Client: This site on a protein phosphatase from Pararhodobacter sets small hydrophobic side chains among arginines and aspartates. How can an antibody cover the greasy parts while satisfying the charges?

The target is: MTFSISSLALRGGTLALCPLPVTPVERAAVAAFAPDLVVSMTRLDEMTALEAGDLPDWLRGQGIGWRHFPVADYDVPPDDADWTGLAQAVFAVLDRAGTVIVHCRGGLGRSGMLALRLMIDSGEEPDAALTRLRAARPGAVETDAQVAWARRGLSPA

The starting Fv is: VH: QVQLVQSGAEVKKPGASVKVSCKASGYNINQKWIEWVRQAPRQGLEWMGEILSRKDIIRLNQKFKDRVTMTRDTSTSTVYMELSSLRSEDTAVYYCARFTYPFPIDYWGQGTLVTVSS VL: DIVMTQTPLSLSVTPGQPASISCRSSQSFLEYYGNMFLYWYLHKPGQPPQLLIYEASNRASGVPDRFSGSGSGTDFTLKISRVEAEDVGVYYCMQYPGFSYTFGGGTKVEIK

Structure prediction before any mutation:
Amino acid sequence: MTFSISSLALRGGTLALCPLPVTPVERAAVAAFAPDLVVSMTRLDEMTALEAGDLPDWLRGQGIGWRHFPVADYDVPPDDADWTGLAQAVFAVLDRAGTVIVHCRGGLGRSGMLALRLMIDSGEEPDAALTRLRAARPGAVETDAQVAWARRGLSPA
Amino acid sequence: QVQLVQSGAEVKKPGASVKVSCKASGYNINQKWIEWVRQAPRQGLEWMGEILSRKDIIRLNQKFKDRVTMTRDTSTSTVYMELSSLRSEDTAVYYCARFTYPFPIDYWGQGTLVTVSS
Amino acid sequence: DIVMTQTPLSLSVTPGQPASISCRSSQSFLEYYGNMFLYWYLHKPGQPPQLLIYEASNRASGVPDRFSGSGSGTDFTLKISRVEAEDVGVYYCMQYPGFSYTFGGGTKVEIK
């Protein structure tokens, strides 16, 4: 089995990455990890095609919060995605020593991109952040466009 | 169904200590923040502190930091709040409550009346 | 430290009439957290507190739609469009963005 949850410290909490949890064994691993929030980056039709369309309802039954931030596979968020709202939700959990899982299909490309952006928005130097992320989850962030999107977090407010 | 059940009412003399328990059913209490809040007669709600047992983190309101101890028993899904050097103004109902993001708390214990009198 | 100021301290309302409760925070966290840390509770006699509104404007499960929350930054309002007898109690706003919870002083709502 290749389902694994990788984690790193961020803002006093735990930021974690995993693939889309589909099977009862994979979902048991998520429940045992005890996240406060799961962010799904898979599109709803993608999740349905992978027999995981019930994931939000299952998370609710476990007392786990859910946010949807859909991105097409190998792509970046569209310009009108509510990044500010998502980041506020994630930081609210991390700043209280909470645990956030971000997943996509494989737990590398899309979720790696989001994790990198969260690290950079928290003030981490971008090259150091990518190195640390890839030490925790080898292969995280799959495309140059995904790296470029995450690096937008360099801009001063 | 999530439920928090607290220990029963207590009567104490000034200078004593009280230890209030909070037991969870329907989930493992160690996985979520437990808040402690009290209300003195004719007063508002006052936050005392919180515990996240999984990470062994305790945060206390500075007003209470020298008098409050929080502990846990992982085997019984129970947390404890102990208030020492009791004074008459510590007479209050003491509540535990669970915090769950993004739908924070809606599960409060039934409350524990602690009466401090000579 | 954050100070949460509620007004009025009490309301005496004729059944079926609206009520409005104001909460002012001494500090805004809008830039970092939006309104994610502003909550409203109802504490009825003989019961534990009950969550009504989370994140400034969202009704908790089972809360009637006559309750609404609004506001942003430092100024927040809870409205009851038509007060019913079951709405009697003390209403508290609460904020915790500094990793400690701060309750407002409370607003007692009574029926005339």

Consultant: Every structure and outcome here is computed, not measured. Numbering is sequential along each chain, and residues without a VH or VL label are the target's. Initially, VH Glu35 and VH Glu50 form salt bridges with Arg96, while aromatic residues lie along its helix.

Client: What about VH R54W with VL Y32L and F99R? The first two original residues graze Ala34 and Gln88, and VL Phe99 rests against Asp95 and Arg96.

Consultant: That design ranks far lower than the start, with no reliable pose. An arginine beside Arg96 may be repelled, but there are no contacts to check.

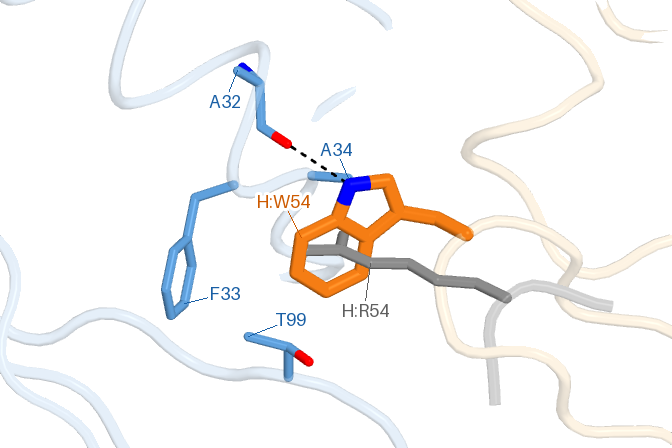
VH R54W near Ala32, Phe33 and Ala34, with the old side chain gray, the new orange and the target blue. The close-ups each come from a single predicted structure, whose polar contacts are dashed; the text follows the consensus of the predictions, so the two can differ.

Client: And VH F103S with VL M36L and N58K? Only VL Met36 has steady contacts, with Gln88 and Ala89.

Consultant: It comes out ahead in the prediction and becomes the current lead. VL Leu36 keeps those contacts, and VH Ser103 hydrogen-bonds to the Gly63 backbone. VH Lys32 trades Gly63 for a salt bridge with Asp36. These gains may outweigh placing VL Lys58 near the similarly charged Arg67.

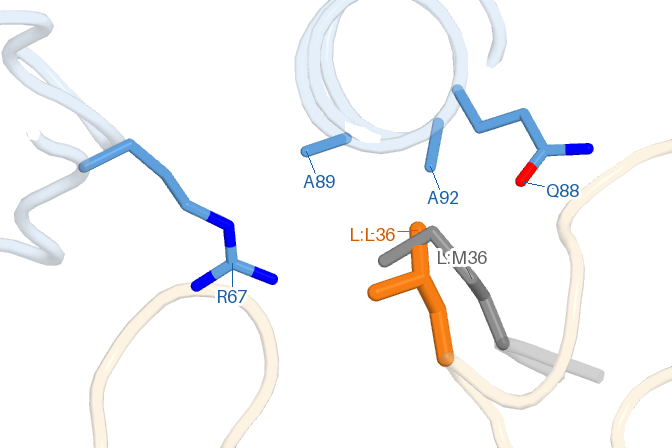
VL M36L beside Gln88 and Ala89.

Client: What of VH R98K and VL K58S? VH Arg98 brushes Gly63, and VL Lys58 neighbours Arg67.

Consultant: The predicted effect is positive, so both carry forward. Neither new residue makes steady contact. Relieved repulsion is plausible, though not isolated.

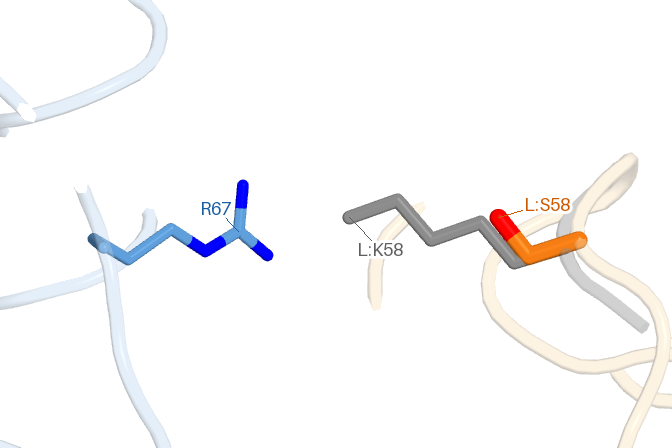
VL K58S near Arg67.

Client: Next, VH P102F and S103T with VL Y33V? VH Pro102 touches Asp36, Leu37 and Val93, VH Ser103 now skims Gly63 and Gly65, and VL Tyr33 covers Ala92 while hydrogen-bonding to Asp95.

Consultant: This ranks lower than the current lead. VH Phe102 reaches Arg67 and Ala89, and VH Thr103 meets Gly63 and Ile64, but VL Val33 disengages and VH Tyr101 loses Ala89 and Ala92. The weakened helix contact probably dominates.

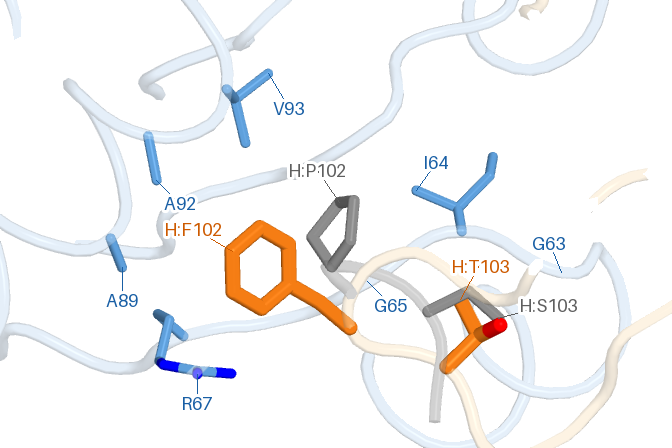
VH P102F and S103T among Gly63, Ile64, Arg67 and Val93.

Client: How about VH S103H with VL L30T and L36D? Besides the serine's light contacts, the VL Leu30 backbone bonds to Gln88, and VL Leu36 touches Ala89.

Consultant: It falls far behind in the prediction, without a dependable pose. Burying aspartate against Ala89 could be costly.

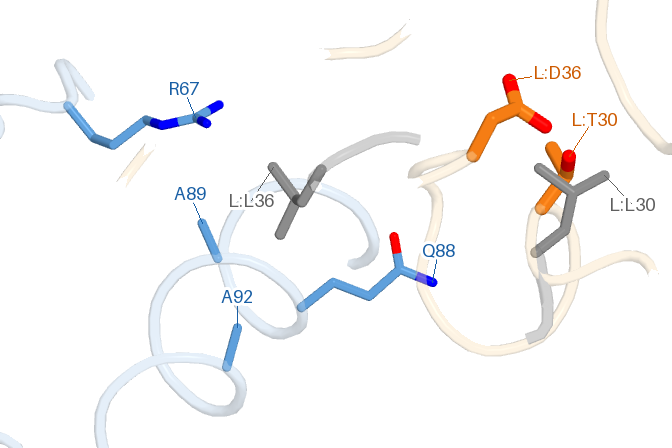
VL L36D and L30T, overlaid on the earlier pose, near Gln88 and Ala89.

Client: And VH Y101V and S103D with VL Y32R? VH Tyr101 covers Ala89, Ala92 and Val93 and bonds to the Ala89 backbone; the others make only glancing contact.

Consultant: The set is predicted to be very harmful, and no trustworthy pose emerges. Valine may be too short to cover that patch, though two new charges cloud the inference.

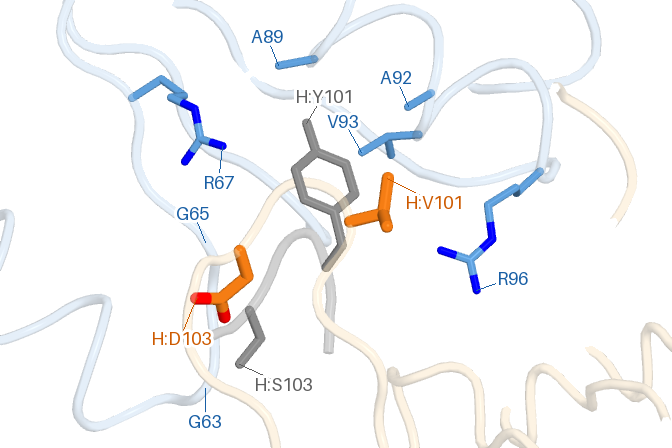
VH Y101V and S103D near Gly63, Ala89, Ala92 and Val93.

Client: What about VH R54L with VL Y33A and Y101F? VH Arg54 bonds to the Ala97 backbone, VL Tyr33 holds Ala92 and Asp95, and VL Tyr101 grazes Arg96.

Consultant: The predicted effect is negative. VL Phe101 settles against Arg96, but VH Leu54 loses contact and VL Ala33 only brushes Gln88. The extra packing apparently cannot repay the lost hydrogen bonds.

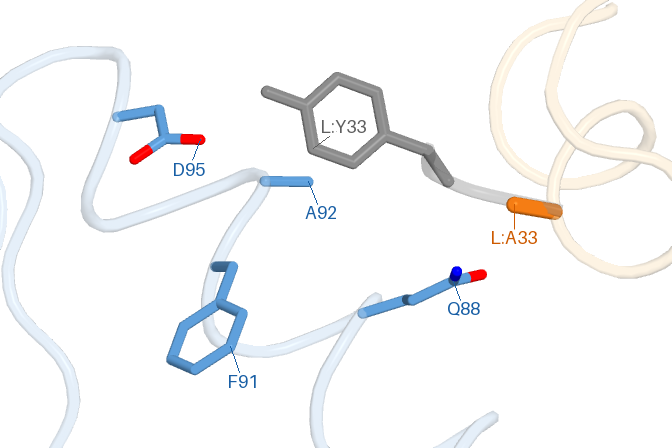
VL Y33A beside Gln88, Ala92 and Asp95.

Client: Suppose VH takes Y101F, P102L and S103V, in the stretch that touches the helix, Leu37 and, faintly, Gly63?

Consultant: That ranks higher and becomes the current lead. VH Phe101 covers Ala92 and Val93, VH Leu102 meets Leu37, and VH Val103 lies against Gly63 and Ile64. A more hydrophobic loop seems to suit this surface, even without the Ala89 hydrogen bond and the Asp36 salt bridge.

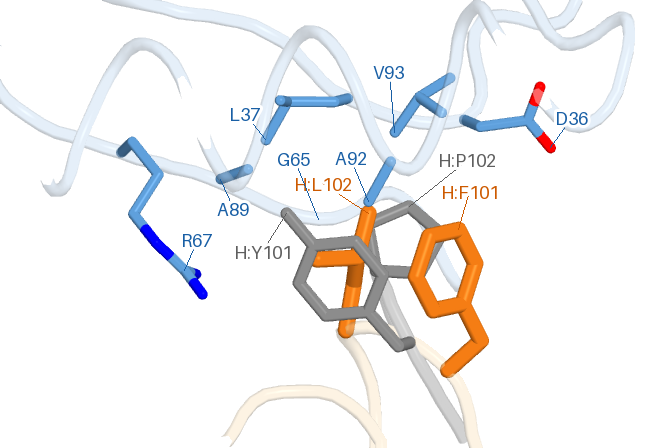
VH Y101F and P102L near Leu37, Ala92 and Val93.

Client: Then VH F101L with VL S58K and F99Y? Only VH Phe101 has steady partners, Ala92 and Val93.

Consultant: Together they are predicted to be helpful, and all carry forward. VH Leu101 keeps both partners, VL Tyr99 has none, and VL Lys58 returns beside Arg67, so that repulsion is apparently tolerable. The benefit may be indirect: VH Lys32 regains Asp36, while VH Arg54 and VH Lys55 bond to the backbones of Ala97 and Gly12.

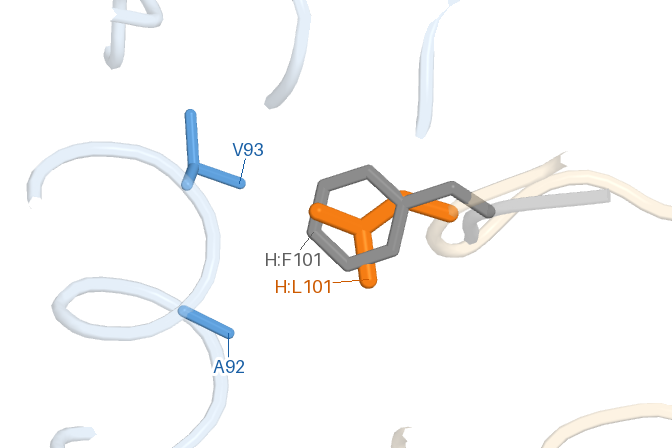
VH F101L beside Ala92 and Val93.

Client: What about VH L52F with VL Y32D and L36R? VH Leu52 skims Arg96 and Ala97, VL Tyr32 skims Gln88, and VL Leu36 rests on Gln88 and Ala89.

Consultant: It ranks much lower. The first two positions stay peripheral. VL Arg36 hydrogen-bonds to Gln88 and the Gly85 backbone but approaches Arg67, so its charge may cost more than those bonds return.

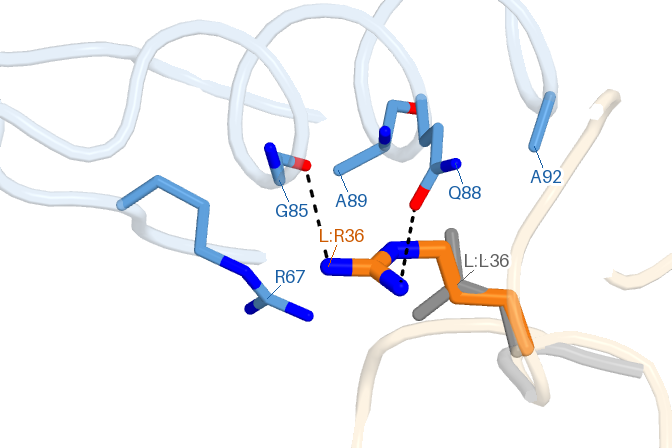
VL L36R among Arg67, Gly85, Gln88 and Ala89.

Client: And VH E35W, L101I and L102D? The existing residues engage Arg96, the Ala92 and Val93 pair, and Leu37, respectively.

Consultant: The predicted effect is strongly negative, with no credible pose. Removing a salt bridge and putting charge against Leu37 are both plausible causes.

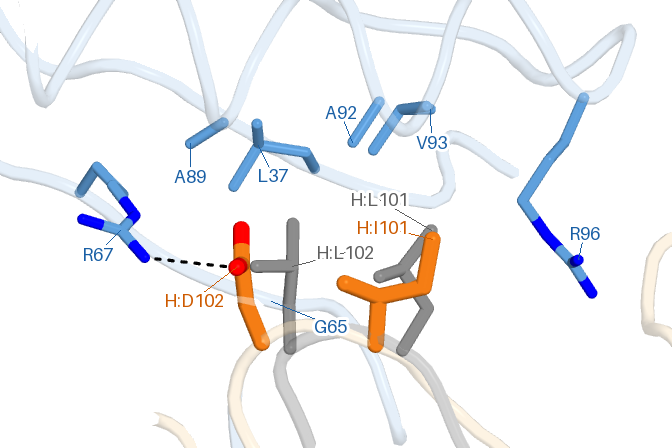
VH L102D and L101I near Leu37, Ala92 and Val93.

Client: How do VH E35R and L102I fare with VL F37M? The VH positions hold Arg96 and Leu37, and VL Phe37 lies against Ala92 and Arg96.

Consultant: They come out far behind in the prediction, leaving the pose uncertain. Giving Arg96 a positive neighbour in place of an acid is the likeliest problem.

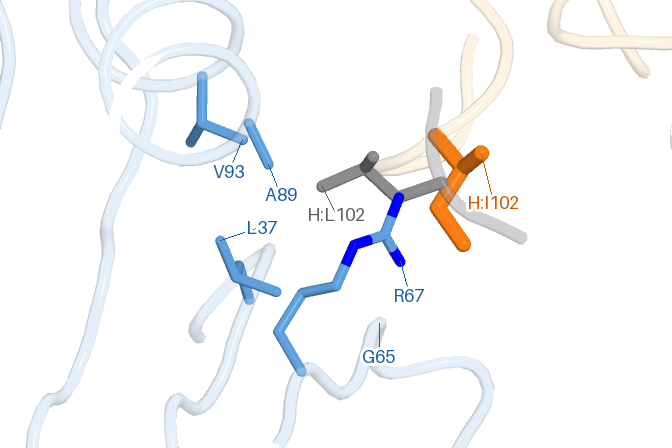
VH L102I, overlaid on the earlier pose, near Leu37 and Val93.

Client: What of VH L101V with VL Y33H and Y101L? VH Leu101 covers Ala92 and Val93, VL Tyr33 engages Phe91, Ala92 and Asp95, and VL Tyr101 flanks Arg96.

Consultant: This design ranks far lower. VH Val101 just grazes Ala92 and Arg96, VL His33 makes only a backbone hydrogen bond with Gln88, and VL Leu101 loses contact. The smaller side chains probably leave the helix poorly covered.

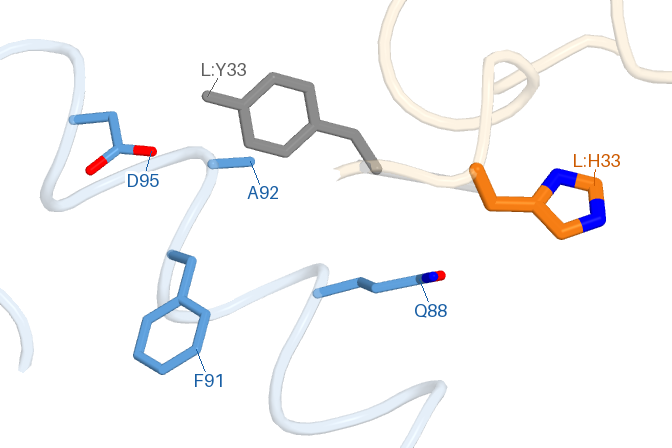
VL Y33H near Gln88, Phe91, Ala92 and Asp95.

Client: And VH L102F with VL F37V, changing a partner of Leu37 and a partner of Ala92 and Arg96?

Consultant: The pair is predicted to be harmful. VH Phe102 adds Arg67, Ala89 and Val93 as contacts, but VL Val37 disengages and VL Tyr96 loses its hydrogen bond to Arg96. Enclosing that arginine may matter more than extra bulk elsewhere.

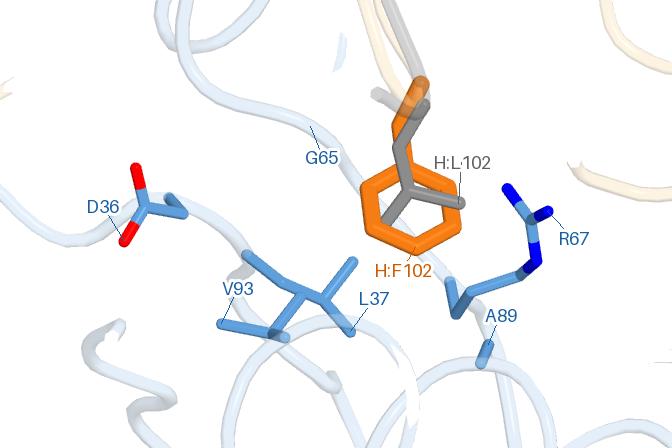
VH L102F among Leu37, Arg67, Ala89 and Val93.

Client: What about VH W33Q and E35W with VL E31N? VH Trp33 lies against Arg96 and bonds to its backbone, VH Glu35 pairs with its charge, and VL Glu31 brushes Gln88.

Consultant: The predicted effect is large and negative. VH Gln33 hydrogen-bonds to Arg96, but the other two make no steady contact. Losing both an aromatic wall and a countercharge probably explains it.

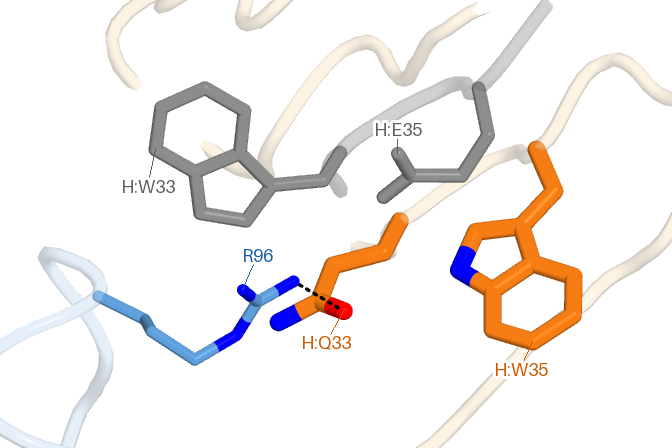
VH W33Q and E35W around Arg96.

Client: And VH L52Q, K55L and L102G? The existing residues skim Arg96 and Ala97, bond to the Gly12 backbone, and touch Leu37, respectively.

Consultant: That lands far behind the current lead in the prediction. VH Gln52 and VH Leu55 only graze Ala97. The VH Gly102 backbone bonds to Arg67, but the loop gives up Leu37, Ile64, Ala92 and Val93, perhaps because glycine lets it shift.

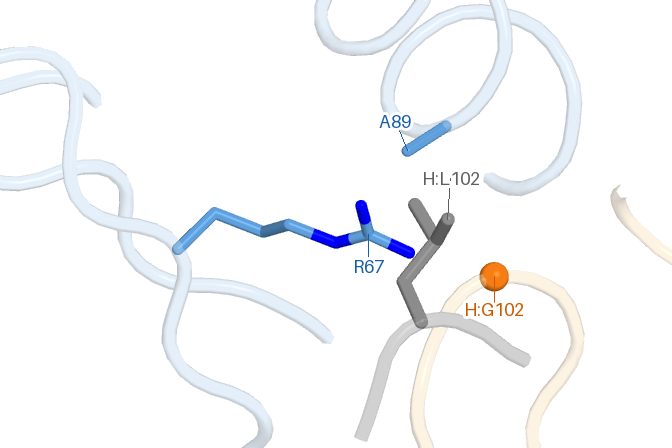
VH L102G near Arg67 and Ala89, with the old binder overlaid on the new pose.

Client: Which design is best overall?

Consultant: The one carrying VH R98K, Y101L, P102L and F103V with VL M36L, N58K and F99Y. It ranks far higher than the start, with a confidently predicted interface.

Its sequence is: VH: QVQLVQSGAEVKKPGASVKVSCKASGYNINQKWIEWVRQAPRQGLEWMGEILSRKDIIRLNQKFKDRVTMTRDTSTSTVYMELSSLRSEDTAVYYCAKFTLLVPIDYWGQGTLVTVSS VL: DIVMTQTPLSLSVTPGQPASISCRSSQSFLEYYGNLFLYWYLHKPGQPPQLLIYEASKRASGVPDRFSGSGSGTDFTLKISRVEAEDVGVYYCMQYPGYSYTFGGGTKVEIK

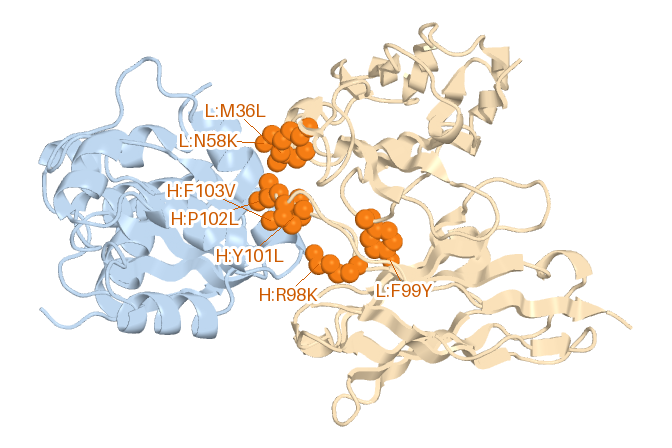
The final complex, with the target pale blue, the binder pale orange and changed side chains as orange spheres.

Client: So what does this target want?

Consultant: The predictions favor enclosing Arg96 with acids, VH Glu35 and VH Glu50, and aromatics, VH Trp33 and VL Phe37, Tyr96 and Tyr101. They favor hydrophobic VH Leu101, Leu102 and Val103 over the target's Ala92, Val93, Leu37 and Ile64. Around these, VL Tyr33 bonds to Asp95, VL Leu36 covers Gln88 and Ala89, and VH Lys32 pairs with Asp36.

The mutations come in groups, so individual blame is uncertain. Still, the predictions argue against replacing VH Glu35, shrinking VL Tyr33 or VL Phe37, charging VL position 36, putting valine or isoleucine at VH 101, or putting glycine, aspartate or phenylalanine at VH 102.